Our target is an S24 family peptidase from Hyphomicrobiales, or possibly one domain of it. The site we care about is a largely hydrophobic surface built mostly of beta strands, and the binder facing it is a nanobody.

Here is the target: MPEWMLSRMGVRAPHVAAFPSQGDSMTPTINDGDVVFVDTRHRVPSPPGIYALADEFGGVIVKRLEVTSRPGEETITVRISSDNPRHLDRELTLEEITIVGRYIGRFTI

And here is the starting nanobody: QVQLVESGGGLVQAGGSLRLSCAASGRTLSDYLVGWFRQAPGKEREFVAAIVVSIDYTYYADSVKGRFTISRDNAKNTVYLQMNSLKPEDTAVYYCAADKISSDFSGEYEFAYWGQGTQVTVSS

In silico complex, binder last:
Amino acid sequence: MPEWMLSRMGVRAPHVAAFPSQGDSMTPTINDGDVVFVDTRHRVPSPPGIYALADEFGGVIVKRLEVTSRPGEETITVRISSDNPRHLDRELTLEEITIVGRYIGRFTI
Amino acid sequence: QVQLVESGGGLVQAGGSLRLSCAASGRTLSDYLVGWFRQAPGKEREFVAAIVVSIDYTYYADSVKGRFTISRDNAKNTVYLQMNSLKPEDTAVYYCAADKISSDFSGEYEFAYWGQGTQVTVSS
């Protein structure tokens, strides 16, 4: 997007969102109550890493994503895992998930 | 590199107010996480408040919620801490600190840049 267009919209790059983490699913990488930052321009699950996902009820969750399908396959599949081993992994198609952004750090209060 | 200079500290009676300023030079703060920390003699430095400058997202330590407000003035490249209803336990050196938010980072922001500090003394 051209810089002049961003200025006119009143939006400044970079496109960063921040929100408090809730729960322990990414412990010890991200702890309950940490402020999590995401790059909202990066909404594809590549490279492997941590991403924010929208849930069904308007909330945001943070998970580790890794594409599991081979290049060129018709259906793209993604492993969704928690860094806390007490939480189960899932595998879903790319169409079944909504990526809000790529994790770009935290601040622990 | 960004340089940070705090000002606005001083002596104030309990119940009073002060406004601290953190003026930045070298870089604009637009891509920065900016925080206020404080340290009383013999105590560890503690978090007070922070702002994500680009989106005006603020958060506070429990001990100051409702009394302190962090804000920004992008035209002046400055972050403020408005401190109201001051208590003797707020007495400390207050530090402004900043770290750049980067899309190629995935760790903990631990504040790379620090000001020299400004003394706040709240008398009973």
């Amino acid at each position: 997007m051209p810089e002049w267009m961003l200025s006119r919209m009143g939006v400044r790059a970079p496109h960063v969102a921040a929100f408090p983490s809730q729960g322990d699913s990414m412990t010890p990488t991200i702890n309950d109550g940490d402020v999590v930052f995401v790059d909202t321009r990066h909404r594809v699950p590549s490279p492997p890493g941590i991403y924010a996902l929208a849930d069904e009820f308007g909330g945001v969750i943070v998970k580790r994503l890794e594409v599991t399908s081979r290049p060129g396959e018709e259906t793209i599949t993604v492993r969704i895992s928690s860094d806390n081993p007490r939480h189960l992994d899932r595998e879903l198609t790319l169409e079944e998930i909504t990526i809000v952004g790529r994790y770009i750090g935290r601040f622990t209060i | 590199q960004v340089q940070l200079v705090e000002s606005g500290g001083g002596l104030v009676q309990a119940g009073g107010s002060l406004r601290l300023s953190c003026a930045a030079s070298g870089r604009t703060l637009s891509d920065y996480l900016v925080g206020w920390f404080r340290q009383a003699p013999g105590k560890e430095r503690e978090f007070v408040a922070a702002i994500v400058v680009s989106i005006d997202y603020t958060y506070y330590a429990d001990s100051v919620k409702g009394r302190f407000t962090i804000s920004r003035d992008n035209a002046k490249n400055t972050v403020y801490l408005q401190m109201n209803s001051l208590k003797p336990e707020d007495t400390a050196v207050y530090y402004c600190a900043a770290d750049k938010i980067s899309s190629d980072f995935s760790g903990e922001y631990e504040f790379a840049y620090w000001g020299q500090g400004t003394q706040v003394t709240v008398s009973s």

The structures and binding outcomes we will discuss are all predictions, with no experimental measurement behind them. Residues are numbered sequentially along each chain, not by an antibody scheme.

At the start, the nanobody's L33 in CDR1, F37 and F47 in the framework, and F111 in CDR3 gather around target F107. CDR2 covers target A17, A18, V35, F37 and I109, while CDR3 runs along the strand from target Y103 to R106. Every change is made in the nanobody, and each variant is compared with the best design so far, which I'll call the incumbent.

We begin with S106Y, in CDR3. Predicted affinity for the target worsens. The serine rests against target Y103, and with tyrosine there the nanobody has no reliable placement. A large ring may be hard to fit where the loop lies so close to the target.

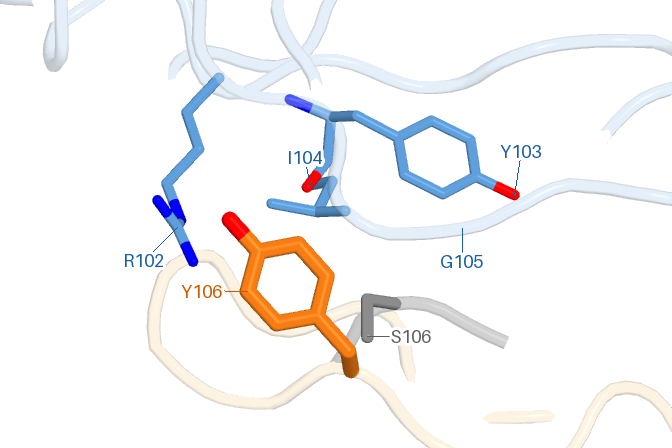
S106Y laid onto the earlier design's pose near target Y103, with the old side chain in gray, the new one in orange and target residues in blue. Only one of the repeated predictions is pictured each time, with dashes for its possible hydrogen bonds; the discussion ignores those that don't recur across predictions.

Checked in silico, F105Y looks like a downgrade. The phenylalanine, also in CDR3, lies against target G105. Tyrosine adds only a hydroxyl, yet the modelled complex becomes uncertain, and the contacts don't tell us why.

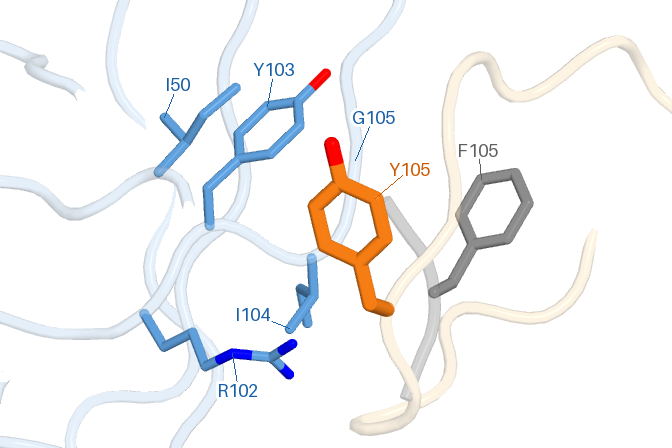
F105Y beside target Y103, I104 and G105.

The predicted binding outcome for S103G/Y109D is a loss, with no dependable pose. Nanobody S103 only grazes target D39 and I104. Y109 does much more, packing against target F37 and I104 through R106, and hydrogen bonding to the backbone of I104 and R106. Losing that ring is the likelier cause, although glycine could also loosen CDR3.

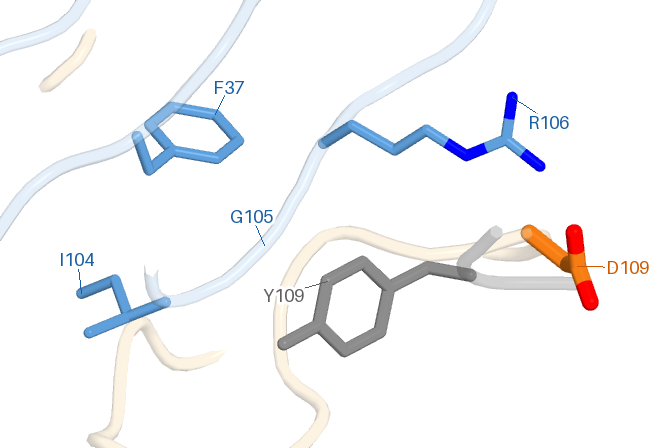
Y109D with target F37, I104, G105 and R106.

The binder bearing S106R is predicted to underperform the incumbent. Like tyrosine, arginine replaces the small serine against target Y103 and leaves the pose unresolved. These side chains differ in chemistry but are both large, which suggests limited room.

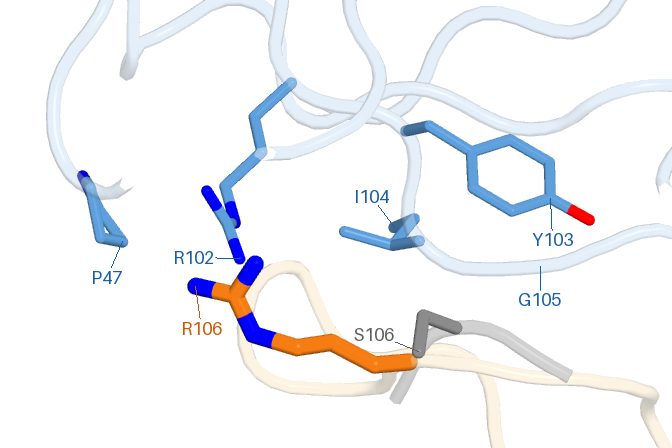
S106R laid onto the earlier design's pose near target R102, Y103 and I104.

Next is S103L/S106D, and predicted affinity improves. Leucine reaches further than serine and settles against target H15 and D39, while the compact aspartate keeps the contact with target Y103. Nanobody Y109 gives up its packing on target I104 and R106. We can't divide the credit between the changes, and both go into the new incumbent.

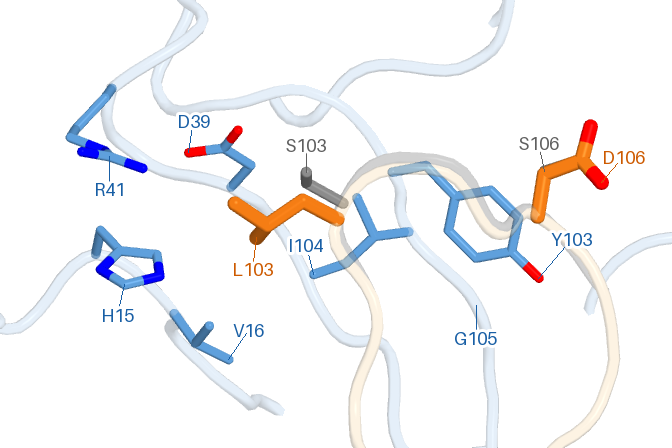
S103L/S106D with target H15, D39, R41 and Y103.

Run through the computation, F111Y looks like a large downgrade. This CDR3 phenylalanine meets target F107, and with tyrosine no convincing pose remains. A plausible reading is that the hydroxyl lands in a snug, nonpolar cluster with nothing to hydrogen bond to.

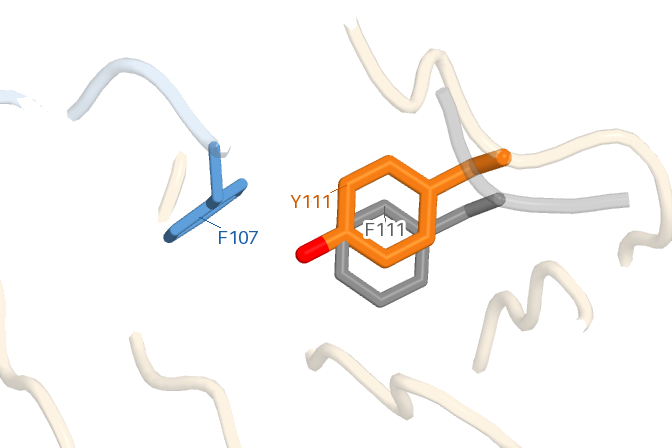
F111Y next to target F107.

For D31S, in CDR1, the predicted outcome is a wash. Neither side chain makes lasting contact with the target, so the charge here seems to matter little. Nanobody Y109 regains its packing on target R106, but we keep the incumbent.

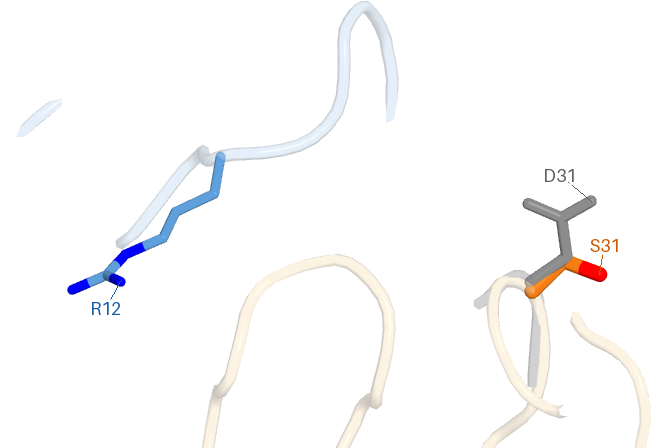
D31S with target R12.

The binder bearing Y59I is predicted to outperform the incumbent by a wide margin. In CDR2, tyrosine and isoleucine touch the same target residues, V35, F107 and I109. The difference is presumably one of fit, with a smaller, branched, wholly nonpolar side chain nesting better into this hydrophobic patch. Y59I is carried forward.

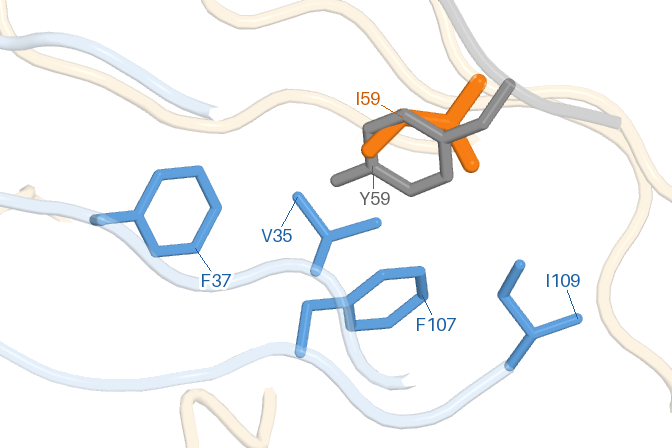
Y59I among target V35, F37, F107 and I109.

With L33N/Y57L, predicted affinity worsens sharply, and the nanobody has no settled position. Its L33 had been packed against target F37 and F107, and its Y57 against target A18. Asparagine brings a polar amide to an aromatic surface, while leucine offers less reach than tyrosine. Either or both could be responsible.

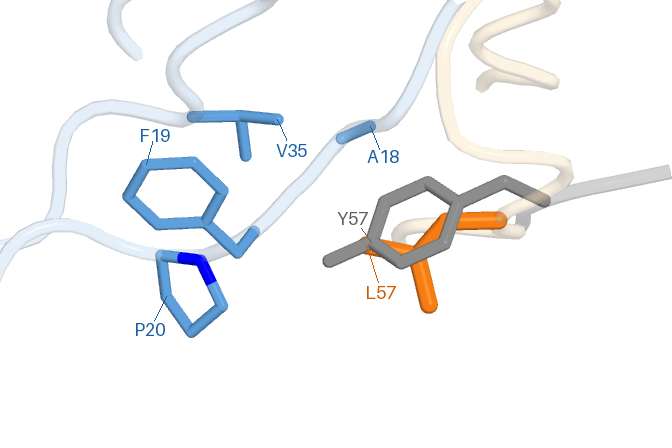
Y57L laid onto the earlier design's pose near target A18, F19, P20 and V35.

Now F105Y is checked on the current incumbent, and in silico it looks like a wash. Either ring only brushes target Y103, I104 and G105, so the incumbent stays. The same change hurt the starting design, a reminder that an effect can depend on the surrounding sequence.

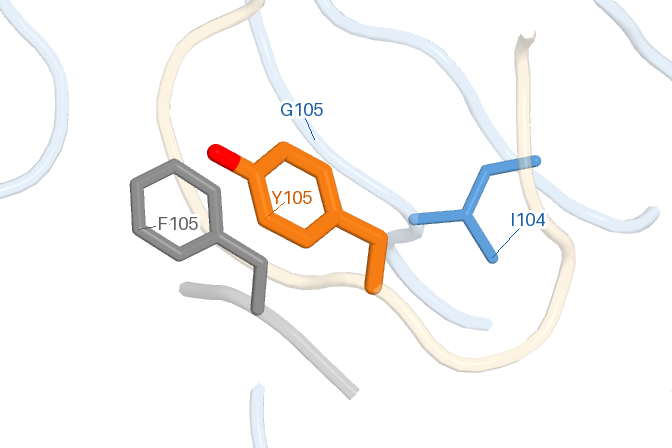
F105Y near target I104 and G105.

The predicted binding outcome for S102H/L103K is about even. Histidine, like serine, just skims target I104. Lysine gives up the leucine's packing on target H15 and D39 and puts a positive charge near target R41. Elsewhere, nanobody S54 picks up target P14, and nanobody I101 loses target F37. These shifts may offset one another, and neither change is kept.

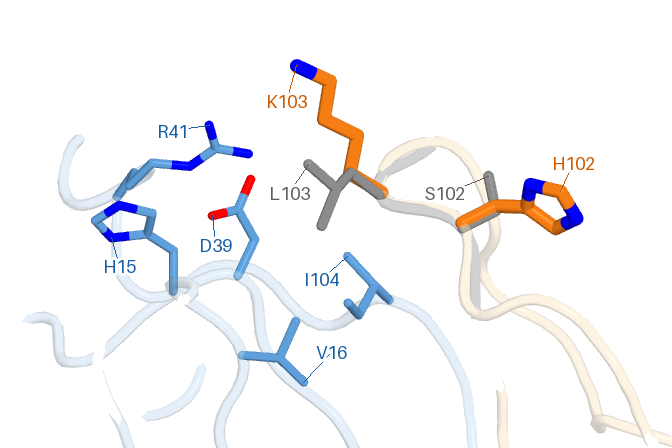
S102H/L103K with target H15, D39, R41 and I104.

The binder bearing L33V/F105K is predicted to fall far short of the incumbent. Lysine grazes the same target strand that phenylalanine did. Valine, one carbon smaller than leucine, no longer holds onto target F37 and F107. That points toward position 33, though the lysine's new charge may contribute.

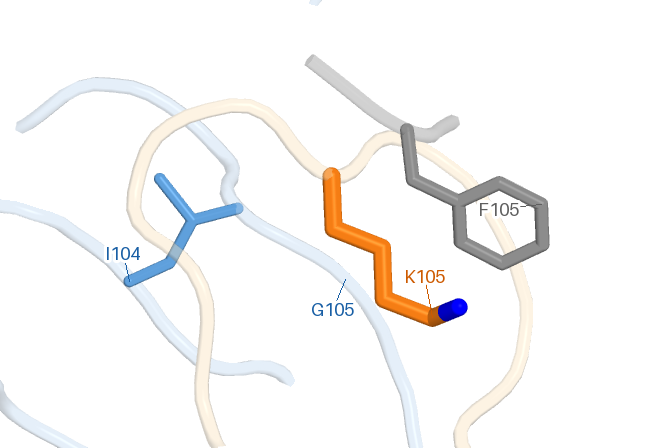
F105K near target I104 and G105.

With L103N, predicted affinity is maintained. Asparagine trades packing on target H15 and D39 for a hydrogen bond to D39, and nanobody I55 gains contact with target V16. Polar and nonpolar contacts seem about equally useful here, and the leucine stays.

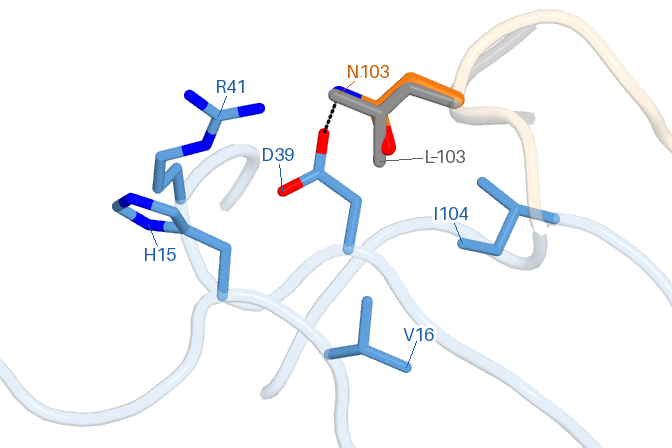
L103N with target H15, V16, D39 and R41.

In silico, S54N looks like neither an upgrade nor a downgrade. This CDR2 serine has no consistent partner, and asparagine makes only glancing contact with target R12. That is apparently too little to matter, and the incumbent stands.

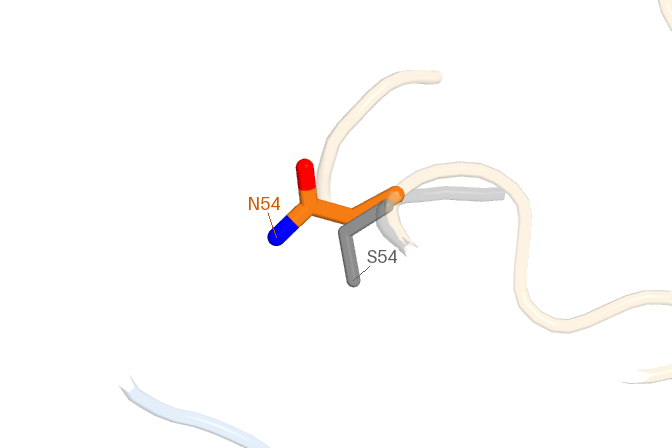
S54N, with no target residue close enough to be drawn.

For S102R, the predicted binding outcome is a gain. Both serine and arginine sit at the fringe of target I104, so direct contacts don't explain it. Longer-range electrostatics or an effect on the shape of CDR3 are only guesses. S102R joins the incumbent.

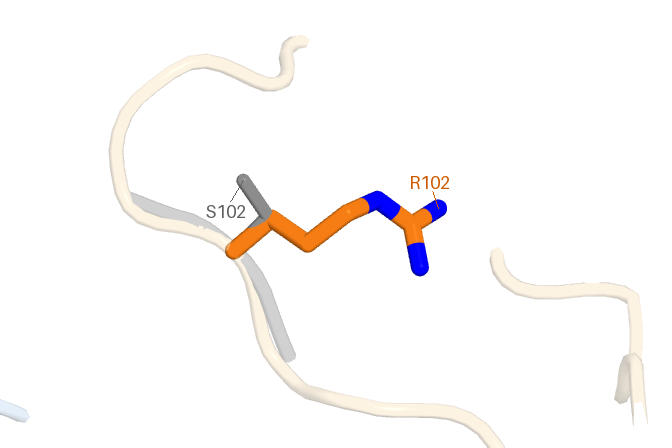
S102R, with no target residue near enough to appear.

The binder bearing D106Y/G107D is predicted to do worse than the incumbent. Tyrosine packs against target R102 and Y103 and hydrogen bonds to that arginine. The new aspartate keeps glycine's backbone hydrogen bond to target R106 and adds a salt bridge to it. Nanobody F105 also gains a backbone bond to target G105, while nanobody E108 loses its hydrogen bond to target T108. Added contacts need not help, perhaps because the loop must strain to make them.

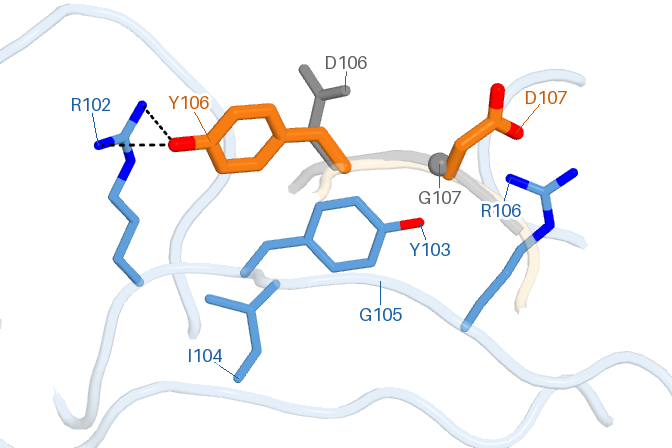
D106Y/G107D along target R102 through R106.

With L103Y, predicted affinity holds level. In this incumbent the leucine touches target D39, and tyrosine extends that to target H15 and I104. The extra surface brings no clear benefit, in keeping with a tolerant position, and leucine is retained.

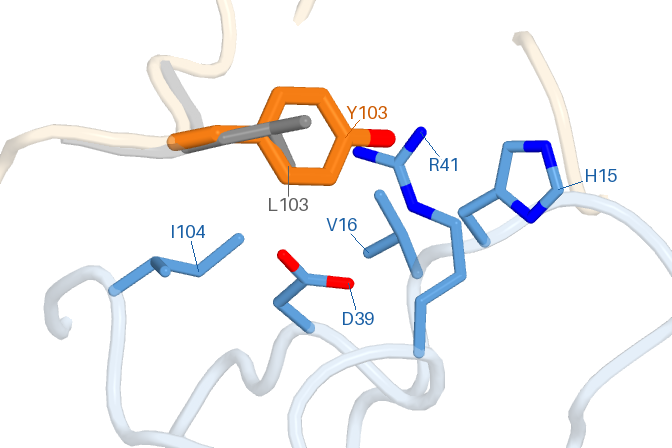
L103Y with target H15, D39, R41 and I104.

Checked in silico, G107N looks like a severe downgrade. The glycine's backbone pairs with that of target R106, and with asparagine the pose becomes unreliable. Glycine may allow a close approach or a backbone shape that costs other residues more, which would also fit the loss with D106Y/G107D.

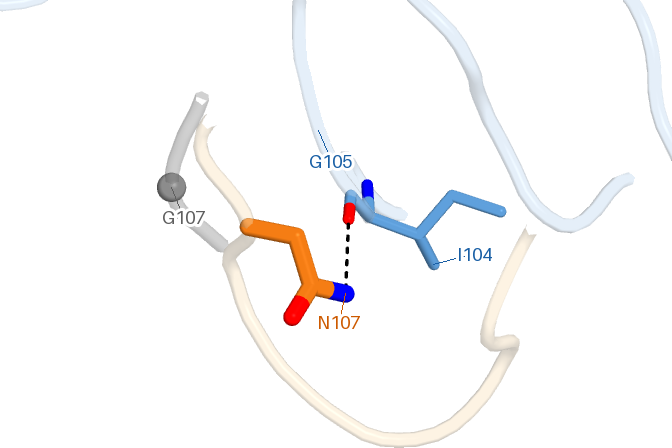
G107N beside target I104 and G105.

The predicted outcome for F105Y, now alongside S102R, is a wash. Both rings again lie lightly against target Y103, I104 and G105. Nanobody S54 gains contact with target P14, but the incumbent remains.

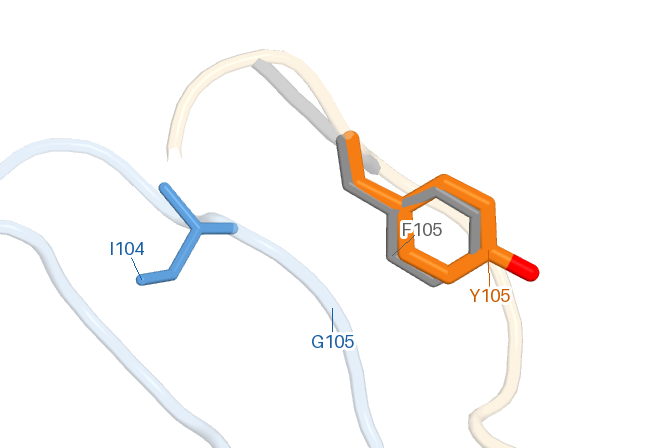
F105Y with target I104 and G105.

That leaves the best design carrying Y59I/S102R/S103L/S106D. It has a confidently modelled interface and is predicted to bind far better than the start.

Here is its sequence: QVQLVESGGGLVQAGGSLRLSCAASGRTLSDYLVGWFRQAPGKEREFVAAIVVSIDYTIYADSVKGRFTISRDNAKNTVYLQMNSLKPEDTAVYYCAADKIRLDFDGEYEFAYWGQGTQVTVSS

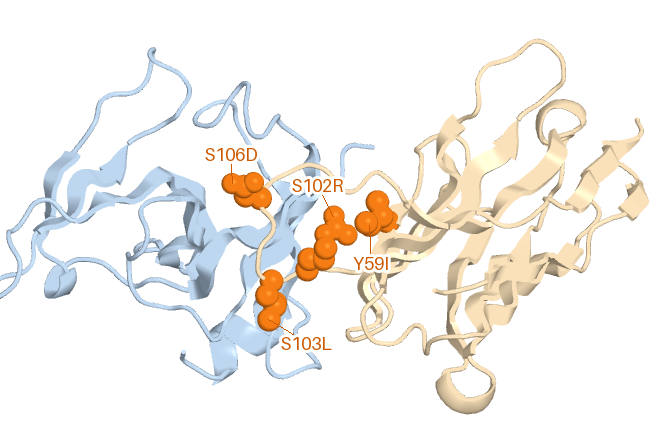
The final complex, with the target in pale blue, the nanobody in pale orange and the side chains that differ from the start as orange spheres.

So what does this target want? The predictions favor close, nonpolar packing over target V35, F37, F107 and I109. On the nanobody, that means isoleucine at 59 and phenylalanine rather than tyrosine at 111. They also favor keeping L33 and Y57, though those were only changed alongside other residues. Nanobody F47, V52, I55 and I101 complete the hydrophobic surface but went untested.

Along the target strand from Y103 to R106, the predictions favor a small residue at nanobody position 106, such as aspartate, and glycine at 107. The best design follows these with E108, salt-bridged to target R106, and Y109, which supplies an aromatic ring and backbone hydrogen bonds. Arginine is preferred at nanobody 102 for reasons that remain unclear, while 31, 54 and 103 tolerate some variety.

What the predictions advise against is bulk at nanobody 106, a side chain at 107, and added polarity or lost reach around target F37 and F107.